Interviewer: The target is S-protein homolog 13 (SPH13) from Arabidopsis thaliana. Which site does the binder, a nanobody, face?

Designer: A patch of loops, strands and helix with basic and aromatic side chains. All structures and outcomes here are computed predictions, not measurements.

Interviewer: The target sequence is: GRLELKNEISGVASVRKAKLAVRCWSNEDDLGWNMLKPKQSRIWKFTTMNMWPFQKTEFRCQFRSGFGTTNEDVVTVFSVKDGFRKQCGVGGDECFWVAKRDGFYLRRIVKDGGGDSRKKYVDVLKSKWVWKW

The starting nanobody is: QVQLQESGGGLVQAGGSLRLSCAASGFTFDDYAMGWYRQAPGKEREFVASVSEQGSTKYADSVKGRFTISRDNAKNTVYLQMNSLKPEDTAVYYCARFEFDSTDWTYDYWGQGTQVTVSS

Predicted starting complex, target first:
Amino acid sequence: GRLELKNEISGVASVRKAKLAVRCWSNEDDLGWNMLKPKQSRIWKFTTMNMWPFQKTEFRCQFRSGFGTTNEDVVTVFSVKDGFRKQCGVGGDECFWVAKRDGFYLRRIVKDGGGDSRKKYVDVLKSKWVWKW
Amino acid sequence: QVQLQESGGGLVQAGGSLRLSCAASGFTFDDYAMGWYRQAPGKEREFVASVSEQGSTKYADSVKGRFTISRDNAKNTVYLQMNSLKPEDTAVYYCARFEFDSTDWTYDYWGQGTQVTVSS
Repeated sequence: GRLELKNEISGVASVRKAKLAVRCWSNEDDLGWNMLKPKQSRIWKFTTMNMWPFQKTEFRCQFRSGFGTTNEDVVTVFSVKDGFRKQCGVGGDECFWVAKRDGFYLRRIVKDGGGDSRKKYVDVLKSKWVWKW
Repeated sequence: QVQLQESGGGLVQAGGSLRLSCAASGFTFDDYAMGWYRQAPGKEREFVASVSEQGSTKYADSVKGRFTISRDNAKNTVYLQMNSLKPEDTAVYYCARFEFDSTDWTYDYWGQGTQVTVSS
């Protein structure tokens, strides 16, 4: 599986305002707080084992931007559950999330008739930023 | 050099109103969230209200519905309108600038404070 979190916050006067802090963990790993600069991504690659009891169940994250946090304090960004995997798009083995100035989005790949260089996506708003400070 | 200058404090009877102002200089005001804190004698400084650079607000439960924070970016000024004042609102009120660029999301510069005294 593959999880990508990308910071696309833009349209601000200062690069300082465009930073995104993220903390992500699974049952086995907690990577602590990390700062994403504008246009920067974090990518996790991992093996999804779909055989009980060896299933890797989910990745969860917290987000802090210069505009606030997500409405829910903890956001599930990847899960092996079928309902969740279908939300990430075709195959459900890769999830791509994007932070923008107005909020946090799931980027879903939408198939088109072009080649792989013509892939299109739609960004689905998951949470506006909520000021909490 | 960052400077925050509070004004508008004073003595007021319970049920009255005051408007505090905080004039900011030495930084790009539009880029920073701002807040008000207060400290009563013998107590720790406590959060009152904040306003983001885009106008989003947060209030302490004890002041919701009575206090209103606002900002005027053209004047580099943040305001705290305090209505229905109570004796327990008596404190020194501090203006503060919020800093996001650290692992401790907190306020990094503070004014000298202005005294608010609410008599019963």

Numbering is sequential along each chain, not by an antibody scheme. What does S56→K do?

Designer: S56, in CDR2, rests against target W131. Predicted binding is essentially unchanged, so serine stays. Lysine keeps that contact, apparently adding little with its charge.

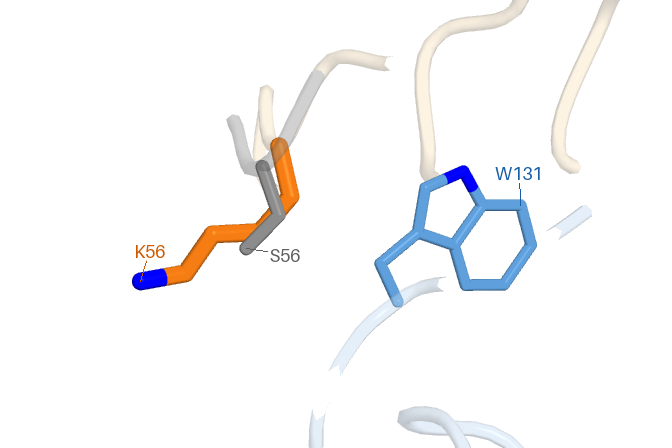
S56→K beside target W131, with the old side chain gray, the new one orange and target residues blue. Dashes in these pictures mark polar contacts in a single prediction; the text counts only contacts that most of the models share.

Interviewer: And Q54→Y?

Designer: Q54 in CDR2 touches target F67. The mutant is predicted to bind about equally well and is set aside. Tyrosine also reaches target V12 and K17, but contacts lost elsewhere may offset that.

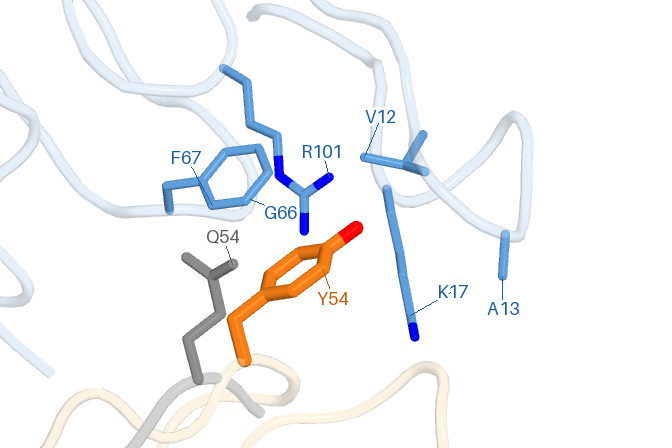
Q54→Y with target V12, K17 and F67.

Interviewer: What about its neighbour, E53→W?

Designer: E53 forms a salt bridge with target K17. Predicted binding is improved, and this becomes the working design. Tryptophan lies against target K17, G66 and F67, so covering this surface probably outweighs the lost charge pair.

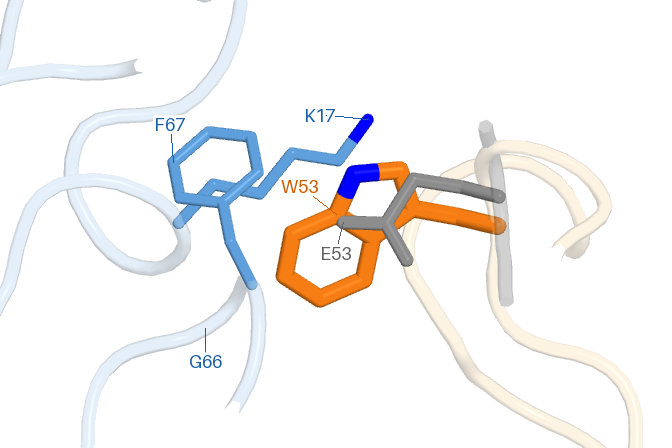
E53→W with target K17, G66 and F67.

Interviewer: How does S50→A fare?

Designer: S50 in CDR2 hydrogen-bonds to target W131 and the backbone of W133. The substitution is expected to hurt badly. No reliable binding arrangement emerges, plausibly because alanine lacks the hydroxyl for those bonds.

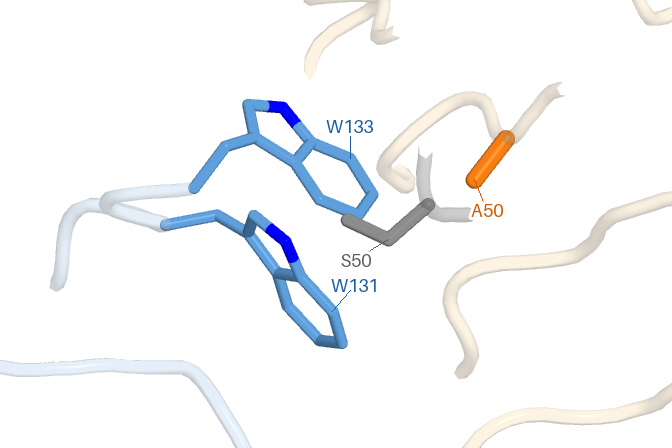
S50→A with target W131 and W133.

Interviewer: And A33→I, in CDR1?

Designer: A33 sits against target W131. Predicted binding is reduced. Isoleucine still touches W131, but binder S50 loses its hydrogen bond there, and binder F98 loses contact with target W131 and W133. The extra bulk seems to crowd its neighbours.

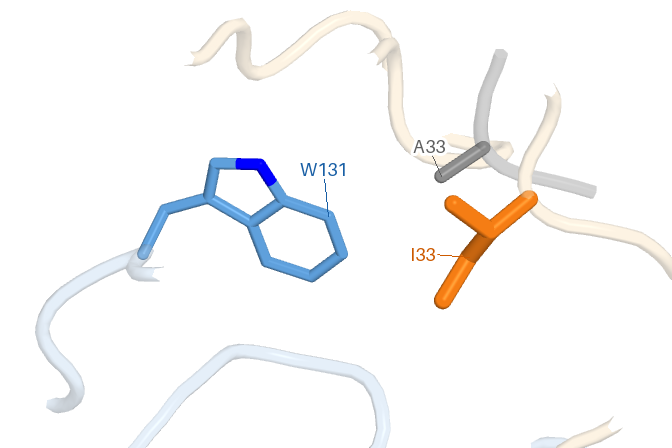
A33→I with target W131.

Interviewer: What happens with K58→W/W105→N?

Designer: K58 in CDR2 touches target K132 and hydrogen-bonds to its backbone, while W105 in CDR3 contacts target A21, R64, S65 and W133. Predicted binding is greatly reduced. The nanobody cannot be placed with confidence. Losing the broad ring at 105 could be responsible, but neither substitution is isolated.

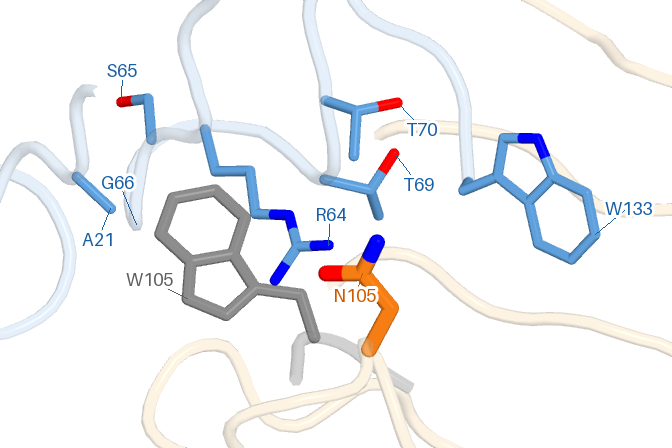
W105→N with target A21, R64, S65 and W133.

Interviewer: And F100→Y?

Designer: F100 in CDR3 touches target G66 in the working design. Adding a hydroxyl is expected to hurt severely. The modelled complex is too uncertain for contacts to explain why, though burying a polar group can be costly.

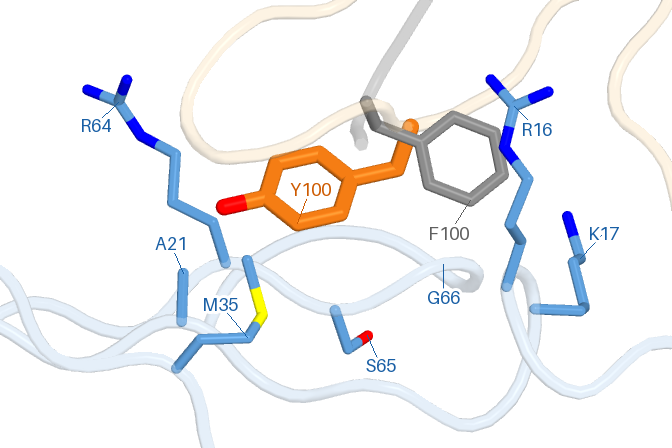
F100→Y with target A21, R64, S65 and G66.

Interviewer: What does Q54→E/K58→Y do?

Designer: Q54 touches target F67, and K58 holds target K132. Together the substitutions improve predicted binding, and both are carried forward. Glutamate stays against F67, while tyrosine gives up the backbone hydrogen bond but spans target K132 and W133. Aromatic packing may help, as may an acid near a basic surface; their shares cannot be separated.

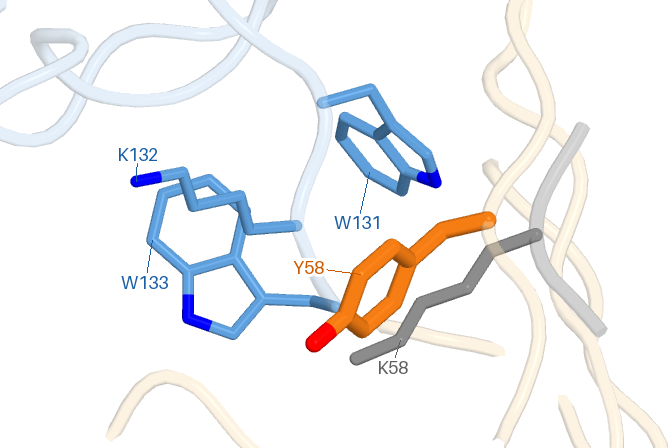
K58→Y with target W131, K132 and W133.

Interviewer: How about S52→V?

Designer: S52 in CDR2 lies against target W131. This mutant has reduced predicted binding. Valine keeps W131 and adds target F67, but framework residue F47 loses target W133 and the CDR1 contacts rearrange. Perhaps the branched side chain shifts how the nanobody sits.

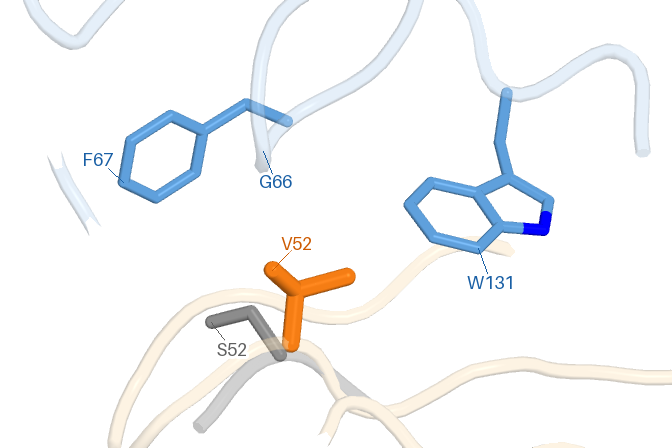
S52→V with target G66, F67 and W131, the old binder overlaid on the new pose.

Interviewer: And V51→D/Y58→K?

Designer: V51 in CDR2 only grazes target W131, while Y58 covers target K132 and W133. Predicted binding is sharply reduced. Aspartate makes no consistent target contact, and lysine regains the K132 backbone bond but loses W133. A charge at 51, which usually faces a nanobody's core, may disturb the loop, though the reversion could also contribute.

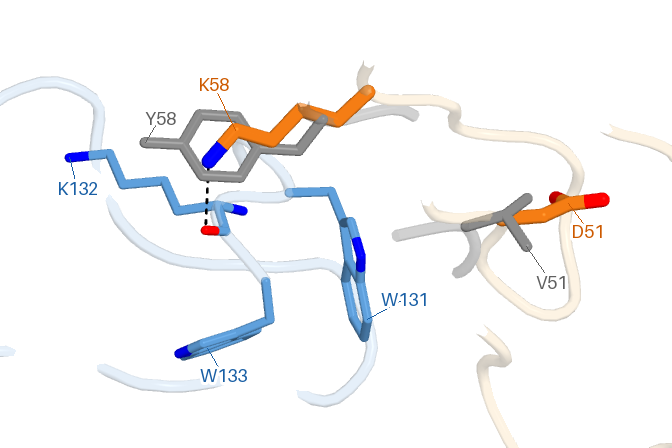
V51→D/Y58→K with target W131, K132 and W133.

Interviewer: What about F98→M, in CDR3?

Designer: F98 contacts target W131 and W133. Methionine is expected to help, and it joins the working design. It keeps both tryptophans, while binder T103 gains target A21 and N34, and binder D104 gains target R64. Some other contacts go, but the flexible side chain may let CDR3 settle better overall.

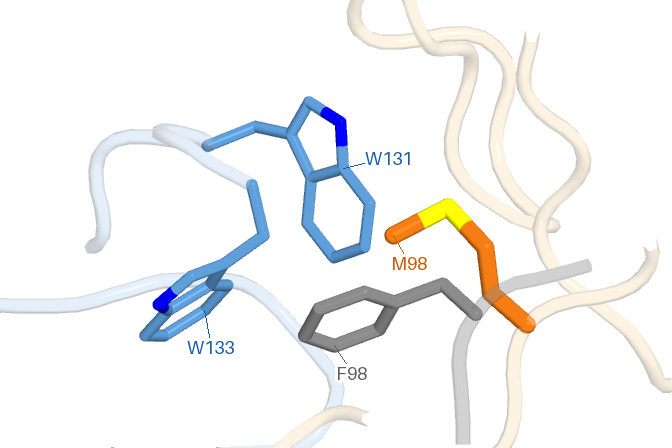
F98→M with target W131 and W133.

Interviewer: How does Y58→V/M98→V compare?

Designer: Y58 now touches target W131, K132 and W133, and M98 touches both tryptophans. Predicted binding is reduced. V58 no longer reaches W133, V98 has no lasting target contact, and binder D31 loses its bonds to target R16 and K17. Valine is probably too short at one or both positions.

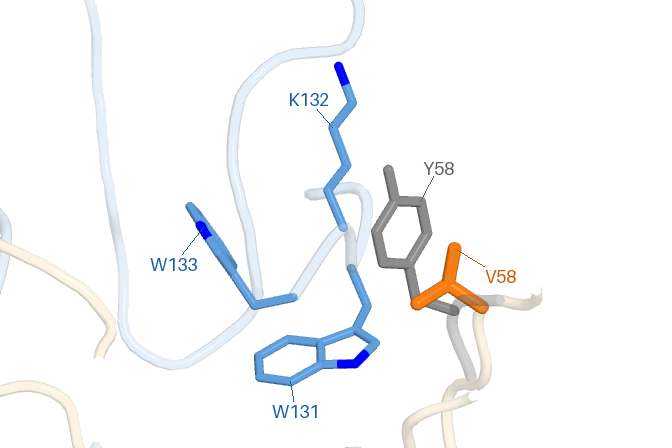
Y58→V with target W131, K132 and W133.

Interviewer: And Y58→E/E99→D?

Designer: Y58 covers that same stretch, and E99 in CDR3 forms a salt bridge with target R16. The pair is expected to hurt greatly. No dependable placement is found. Removing the ring, shortening the acid's reach, or both could explain it.

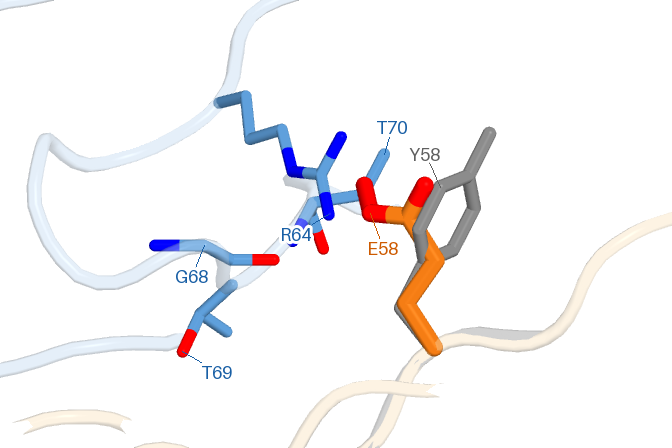
Y58→E with target R64, G68, T69 and T70, the old binder overlaid on the new pose.

Interviewer: What does V51→M do?

Designer: V51 makes only glancing contact with target W131. Predicted binding is about unchanged, so valine stays. Methionine likewise just brushes W131, suggesting that another hydrophobic residue fits here without adding anything.

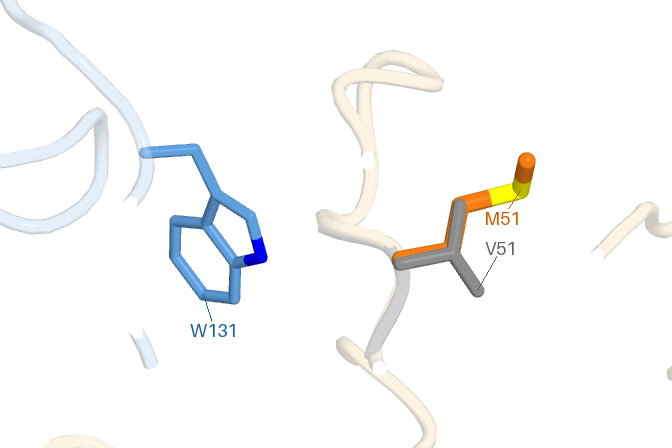
V51→M with target W131.

Interviewer: Which design comes out best overall?

Designer: The one carrying E53→W/Q54→E/K58→Y/F98→M. Its predicted binding is greatly improved over the start, and its interface is modelled with confidence. Its sequence is: QVQLQESGGGLVQAGGSLRLSCAASGFTFDDYAMGWYRQAPGKEREFVASVSWEGSTYYADSVKGRFTISRDNAKNTVYLQMNSLKPEDTAVYYCARMEFDSTDWTYDYWGQGTQVTVSS

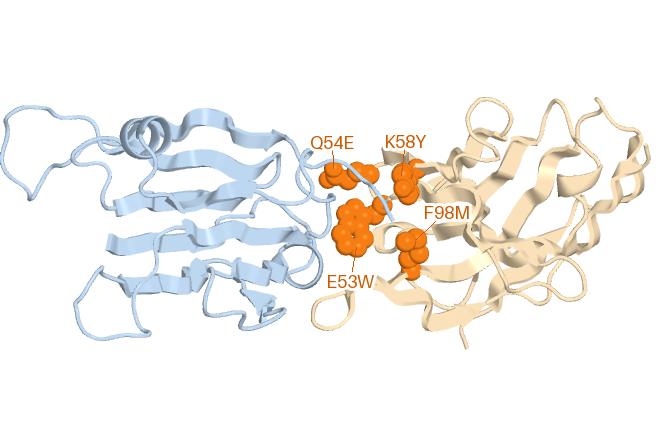
The final complex, with the target pale blue, the binder pale orange and side chains that differ from the start as orange spheres.

Interviewer: So what does this target want from a binder?

Designer: The predictions favor a close fit around target W131 and W133. On the binder, that means small residues at 33 and 52, serine's hydroxyl at 50, methionine at 98 and probably tyrosine at 58, although 58 only ever changes alongside another position.

They also favor tryptophan at binder 53, against target K17 and G66, and keeping binder F100 and probably W105 along the target's R64 to G66 stretch. Acids complement the basic residues: in the final model, binder D31, E54, E99 and D104 pair with target K17, R101, R16 and R64, respectively.

The predictions argue against branched bulk at 33 or 52, alanine at 50 and tyrosine at 100. Less certainly, since the evidence comes from paired substitutions, they disfavor an acid at 51 and shorter side chains at 58, 98, 99 or 105.